# Designing a minibinder against 6-carboxy-5,6,7,8-tetrahydropterin synthase

The target was 6-carboxy-5,6,7,8-tetrahydropterin synthase from Acidobacteriota.

Target sequence: MKVHGREYEIVVSVQKTFRGSHSLPARPELHGHLWEVEFSVSGPLDPSTGMVCDMLVLSDFFGPYTRELDNGNLHELPMFQQADELVSLTAKYPTCDTLAHYFLWRITPDFEKDPRFSRLRLCEITVCIWEENKSRRWGRASIRPRGT

Starting minibinder: RTYEDLDRAVRRFMFHRLYEFSADEAVAYFEEYFERGGRDPFAVYYYYKVGARSRDPREVLRRADRYLAELERKGVDVAMFRRVIARLAARMN

Backbone model:
């Protein structure tokens, strides 16, 4: 998409939340958070609709991936069951960083094979810890393709 | 039962099966899902994780290995799932 002769990319995002428990090296007891995940896609604008993609279609597509984690212990994900001594600390603990990696890895095959998204690209996933008592995001991490 | 119902059930079993179903009941749902053509590699992992406590954990492991081999032939990267399943199998013996 060009604006004044320069190339630009429209990014469309939907957000989902889930509750999941985890532990950290500094806080080894299992504890829960409300997690917010933002799924971002890009692609050509469809001139017949004025949208890159219908946000309701995206919301319905991404929803199951957060719902399947809801009220669960995030350490039970197979990515965090690799207690290999050669694996980095982040591979052992569910964090914003490693969950962003998990969602990208989990979703990409299903996204790429869906004909509704054939012209789209899953370009960014952001995971936040939501601090409910202050109605704000506390910590966040994002994952995106390197070099486009 | 439709494929969509089975897919929905399998996705719920990833975390919630620990509280609602016996291991043998969960294994039956996973196997019906696979028989209908389901091949989510996460479903294969949870199938073994639950099925290790079923009546026939060696058969569950053999089937899980076959499903991962099929996925690999289709170009799916299954290395992580193989490592984690092997680790679980070693701990259960």
């Amino acid at each position: 998409m060009k604006v004044h002769g320069r190339e630009y990319e429209i990014v469309v995002s939907v957000q989902k939340t889930f509750r999941g428990s985890h532990s950290l090296p500094a806080r080894p007891e299992l504890h829960g958070h409300l997690w917010e995940v933002e799924f971002s896609v890009s692609g050509p604008l469809d001139p017949s609709t004025g949208m890159v993609c219908d946000m309701l279609v995206l919301s319905d597509f991404f929803g199951p991936y957060t719902r399947e984690l809801d009220n669960g212990n995030l350490h039970e994900l197979p990515m965090f069951q690799q207690a290999d001594e050669l694996v980095s600390l982040t591979a052992k603990y569910p964090t914003c960083d490693t969950l962003a990696h998990y969602f990208l890895w989990r979703i990409t095959p299903d996204f790429e094979k869906d004909p509704r998204f054939s012209r789209l690209r899953l370009c960014e996933i952001t995971v936040c810890i939501w601090e409910e008592n202050k109605s704000r995001r506390w910590g966040r991490a994002s994952i995106r393709p390197r070099g486009t | 039962r439709t494929y969509e119902d089975l897919d929905r059930a399998v996705r719920r079993f990833m975390f919630h099966r620990l509280y609602e179903f016996s291991a043998d009941e969960a294994v039956a749902y996973f196997e019906e899902y696979f028989e209908r053509g389901g091949r989510d590699p996460f479903a294969v992992y949870y199938y073994y994780k639950v099925g290790a406590r079923s009546r026939d954990p060696r058969e569950v492991l053999r089937r899980a290995d076959r499903y991962l081999a099929e996925l690999e032939r289709k170009g799916v990267d299954v290395a992580m799932f193989r490592r984690v399943i092997a680790r679980l199998a070693a701990r259960m013996n």

Every structure and binding outcome described here was predicted by computer modelling, and none was measured.

## Helices 3 and 5 around target Pro78

Trial 1 made p.Tyr46Phe in the binder's helix 3, and the variant was predicted to bind more strongly. Tyr46 had hydrogen-bonded to the backbone of target Glu76, whereas phenylalanine, lacking the hydroxyl, only grazed target Glu76 and Pro78. The contacts did not explain the gain, though a hydrogen bond may fail to repay the cost of stripping water from its partners. This variant became the baseline, the design on which further mutations were made.

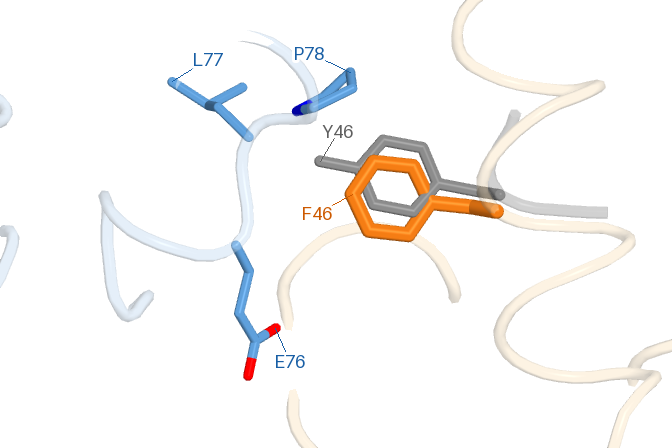
The p.Tyr46Phe site, with the old side chain in gray, the new one in orange, and target Glu76, Leu77 and Pro78 in blue. In every panel, a dashed line is a polar contact in that particular model; only those that persist from model to model count as bonds in the text.

Trial 2 combined p.Phe42Met/p.Ala79Glu/p.Met80Leu/p.Arg87Tyr, and the computed effect on binding was positive. In helix 3, flexible Met42 kept the old ring's contacts with target Pro78, Tyr102, Trp105 and Arg106, while exchanging Met79 for Leu77. In helix 5, Leu80 retained target Pro78 and Met79 but traded polar Gln82 for Leu89 and Trp105. Tyr87 gave up arginine's hydrogen bond to the target Gln81 backbone and lay against target Ala83, Glu85 and Leu86, while binder Glu79 merely brushed target Leu89.

The binder also shifted, so that its Tyr45 hydrogen-bonded to target Gln81 and the Glu76 backbone, and its Phe46 settled against Glu76. Better hydrophobic packing may have helped, but this trial could not apportion the credit. All four mutations entered the baseline.

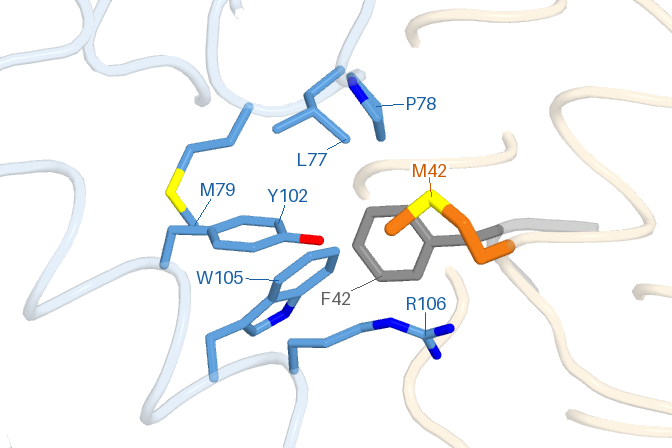
The p.Phe42Met site among target Leu77, Pro78, Met79, Tyr102, Trp105 and Arg106.

## The loop before helix 3

Trial 3 introduced p.Asp40Lys, and the modelled interface was far less stable than the baseline's. Binder Asp40 had formed a salt bridge with target Arg106, whereas lysine found no lasting partner. The bridge from binder Arg11 to target Glu68 also disappeared, as did the contact of binder Met42 with target Tyr102. Placing a positive charge near an arginine probably unsettled this whole edge of the interface.

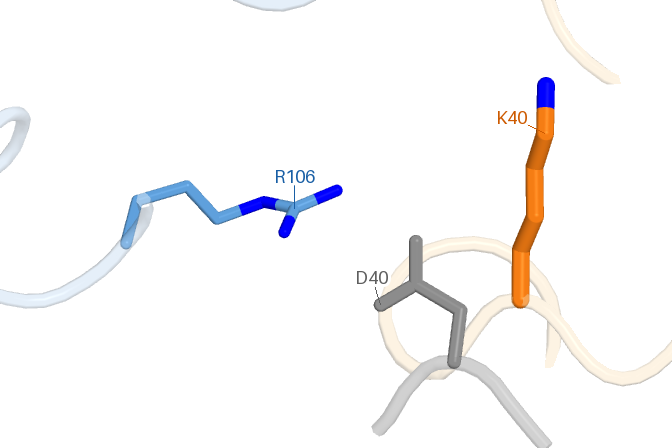
The p.Asp40Lys site beside target Arg106.

## The contact faces of helices 1, 3 and 5

In trial 4, p.Tyr19Glu/p.Met42Tyr/p.Tyr45Met/p.Arg83Tyr severely compromised predicted affinity. The variant could not be placed reliably on the target, so only the old contacts offered clues. Methionine could not reproduce the hydrogen bonds of binder Tyr45, and tyrosine at 42 may have fitted poorly between target Pro78 and Trp105. Binder Tyr19 had also lain near target Glu76, where another acid might be repelled.

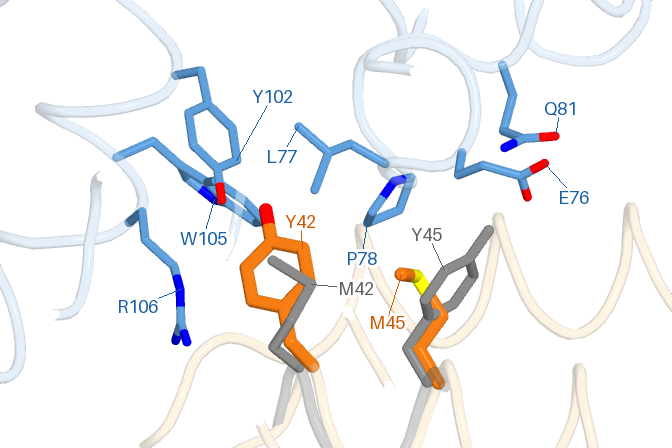
The p.Met42Tyr/p.Tyr45Met sites, overlaid on the baseline pose, with target Glu76, Pro78, Gln81 and Trp105.

Trial 5 tested p.Arg11Tyr/p.Leu18Ile/p.Leu80Met/p.Arg91Asp, a variant expected to bind far less strongly. No dependable bound arrangement emerged. The mutations removed the binder's charge that had paired with target Glu68 and replaced the leucine resting on target Leu89 and Trp105. Binder Leu18 and Arg91 had lacked steady contacts, but their replacements could still have contributed.

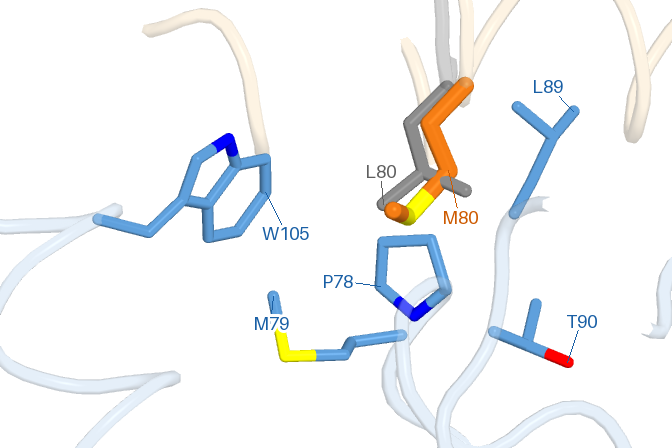
The p.Leu80Met site, overlaid on the baseline pose, with target Pro78, Met79, Leu89 and Trp105.

Trial 6 made p.Phe46Ala/p.Arg83Phe/p.Tyr87Ser/p.Leu88Asn, with a strongly negative effect on predicted binding. Binder Ala46 no longer reached target Glu76, and Ser87 lost the tyrosine's packing against target Ala83, Glu85 and Leu86. Binder position 83 switched from target Leu89 to Gln82, Asn88 made no stable contact, and Tyr45 lost its bond to target Gln81. Shrinking two aromatic side chains probably removed useful contact surface.

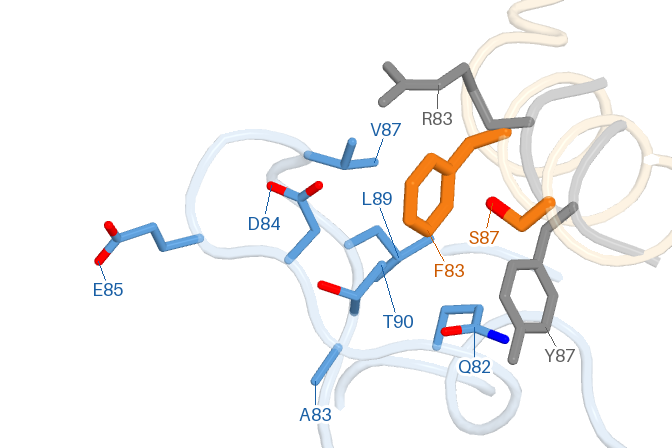
The p.Arg83Phe/p.Tyr87Ser sites with target Gln82, Ala83, Glu85 and Leu89.

After p.Met14Ala/p.Phe15Tyr/p.Asp40Trp/p.Phe46Asn in trial 7, the computed interface was much less stable. The binder's position was too uncertain to assign new contacts. In the baseline, its Phe15 had covered target Glu68, Leu69, Gly72, Glu76 and Leu77, a patch that may have had little room for an added hydroxyl. Tryptophan at 40 also could not form the salt bridge with target Arg106.

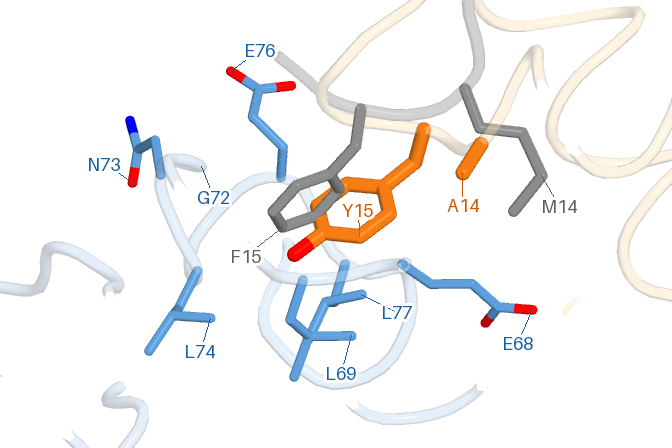
The p.Met14Ala/p.Phe15Tyr sites with target Glu68, Leu69, Gly72, Glu76 and Leu77.

In trial 8, p.Arg11Asp/p.Met42Tyr/p.Tyr45Val/p.Leu80Met sharply reduced predicted affinity. Again there was no trustworthy model of the complex. Aspartate at binder position 11 would probably face the like charge of target Glu68, and valine at 45 lacked both the reach and the hydroxyl of tyrosine. Binder Tyr42 and Met80 had appeared in earlier unfavorable combinations, but neither was tested alone.

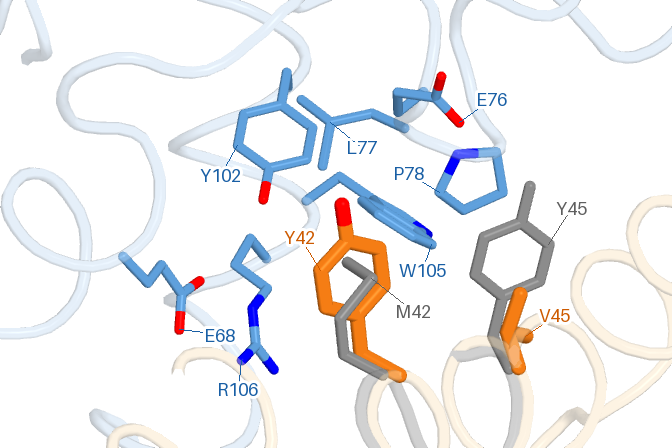
The p.Met42Tyr/p.Tyr45Val sites, overlaid on the baseline pose, with target Glu76, Pro78, Tyr102 and Trp105.

The p.Leu18Met/p.Met42Val/p.Phe46Tyr/p.Arg91Val variant of trial 9 was predicted to bind much more weakly. Its placement remained unresolved. Short, branched valine may have failed to span the target surface from Leu77 to Trp105 as binder Met42 had, and position 46 regained the hydroxyl whose removal had helped in trial 1. The baseline was still the design from trial 2.

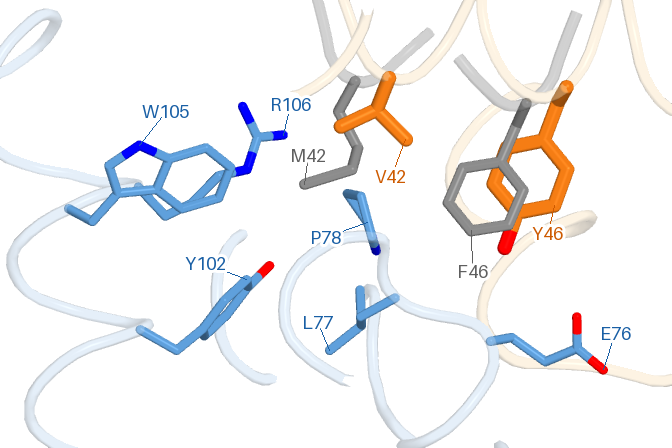
The p.Met42Val/p.Phe46Tyr sites, overlaid on the baseline pose, with target Glu76, Leu77, Pro78 and Trp105.

## Along the target loop from Glu76 to Leu86

Trial 10 made p.Leu88Phe in helix 5, and the modelled effect on binding was about neutral. The ring rested on target Gln81, which leucine had only skimmed, and binder Met14 gained contact with target Glu68. Extra packing against flexible polar residues apparently added little, and the mutation was not kept.

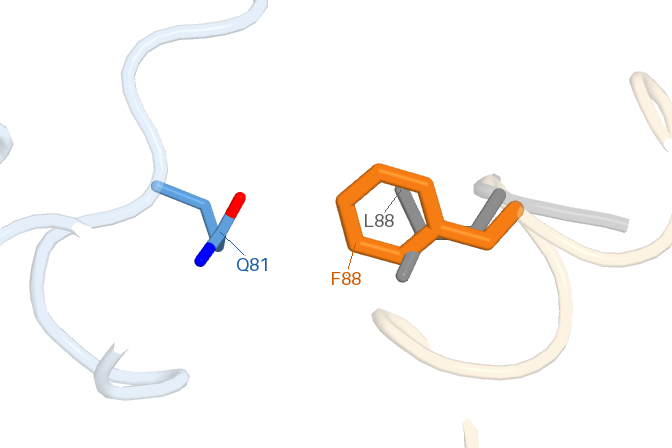
The p.Leu88Phe site beside target Gln81.

Trial 11 introduced p.Leu18Ile/p.Glu79Phe/p.Leu80Lys/p.Phe81Tyr, leaving an interface predicted to be far less stable. The new contacts could not be established. Binder Leu80 had sat among target Pro78, Met79, Leu89 and Trp105, and burying a charged lysine there would be costly. That made it a plausible cause, although it was not isolated.

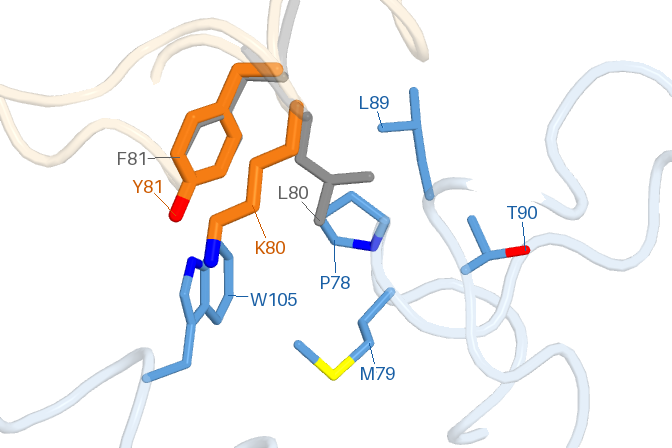
The p.Leu80Lys/p.Phe81Tyr sites, overlaid on the baseline pose, with target Pro78, Met79, Leu89 and Trp105.

In trial 12, p.Val84Phe alone greatly lowered the expected affinity. Binder Val84 had fitted against target Pro78 and Gln81, whereas the phenylalanine variant had no convincing bound position. Since both residues are hydrophobic, size and shape were the likely problem: a ring in a space suited to valine could hold helix 5 away from the target.

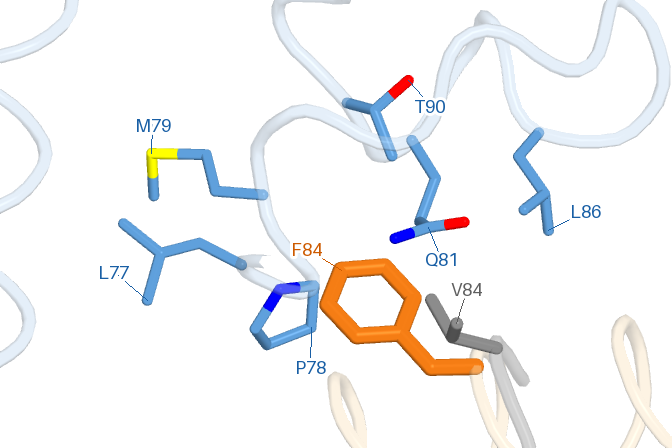
The p.Val84Phe site, overlaid on the baseline pose, with target Pro78, Met79, Gln81 and Leu86.

Trial 13 tested p.Phe46Val, and the variant was computed to bind less strongly. Valine lost the ring's contact with target Glu76, and neighboring binder Tyr45 lost its hydrogen bond to target Gln81. A new contact between binder Arg83 and target Leu86 evidently did not compensate. Position 46 seemed to need reach as well as nonpolar character, so phenylalanine stayed.

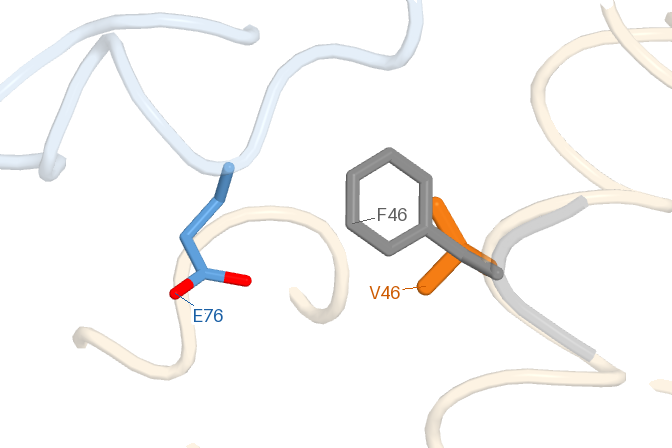
The p.Phe46Val site beside target Glu76.

Trial 14 restored a starting residue with p.Tyr87Arg, and the predicted effect on binding was negative. Arginine kept contact with target Ala83 and bonded to the Gln81 backbone, but no longer covered Glu85 and Leu86. Binder Leu80 moved from target Leu89 to Gln82, binder Arg83 also left Leu89, and Tyr45 lost its bond to target Gln81. This reversal supported a share of the credit for Tyr87 in trial 2, perhaps because its ring helped seat helix 5.

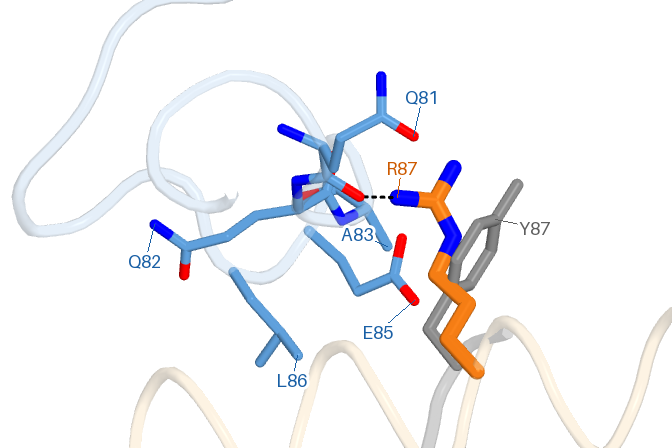
The p.Tyr87Arg site with target Gln81, Gln82, Ala83, Glu85 and Leu86.

After p.Phe81Tyr in trial 15, the modelled interface was more stable. Both rings lay against target Pro78 and Trp105, so the contacts did not reveal why the hydroxyl helped. The mutation was kept. Its earlier appearance in trial 11 showed how a useful change could be hidden within an unfavorable combination.

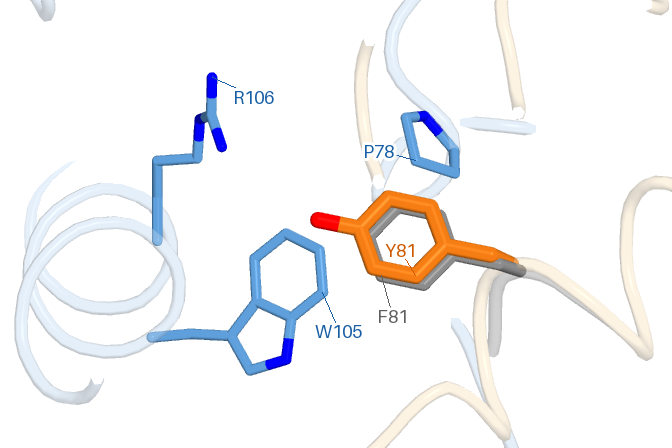
The p.Phe81Tyr site with target Pro78, Trp105 and Arg106.

## The whole interface

The best design came from trial 15 and carried p.Phe42Met/p.Tyr46Phe/p.Ala79Glu/p.Met80Leu/p.Phe81Tyr/p.Arg87Tyr. It was predicted to bind far better than the starting design. Its confidently modelled interface also included salt bridges from binder Lys49 to target Glu76 and from binder Arg91 to target Glu85.

Final minibinder: RTYEDLDRAVRRFMFHRLYEFSADEAVAYFEEYFERGGRDPMAVYFYYKVGARSRDPREVLRRADRYLAELERKGVDVELYRRVIAYLAARMN

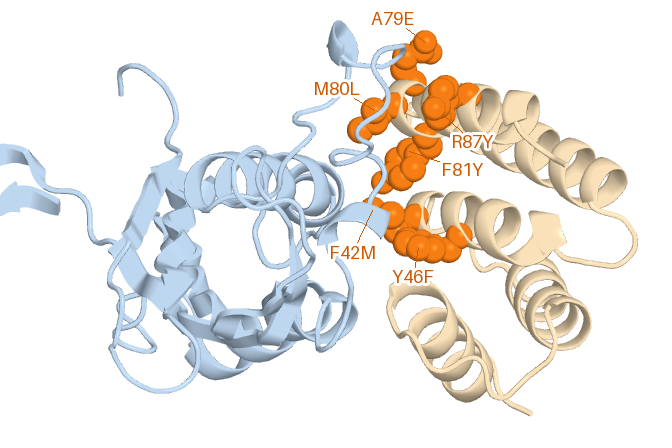
The final complex, with the target in pale blue, the binder in pale orange, and side chains that differ from the start as orange spheres.

The predictions favored a binder that surrounded target Pro78 and Trp105 with well-fitted, largely hydrophobic side chains: methionine at 42, leucine at 80, tyrosine at 81 and compact valine at 84. Along the adjoining target surface they favored binder aromatics, with Phe15, Phe46 and Tyr87 providing packing and Tyr45 providing hydrogen bonds. At the edge, they favored an acid at binder position 40 facing target Arg106 and a base at 11 facing target Glu68.

Single mutations gave the clearest guidance on what to avoid in the binder: a positive charge at 40, a bulky ring at 84, valine or tyrosine at 46, and arginine at 87. The preferences at 11, 15, 42, 45 and 80, including keeping charge out of position 80, rested on modelled contacts and combined mutations and were less certain.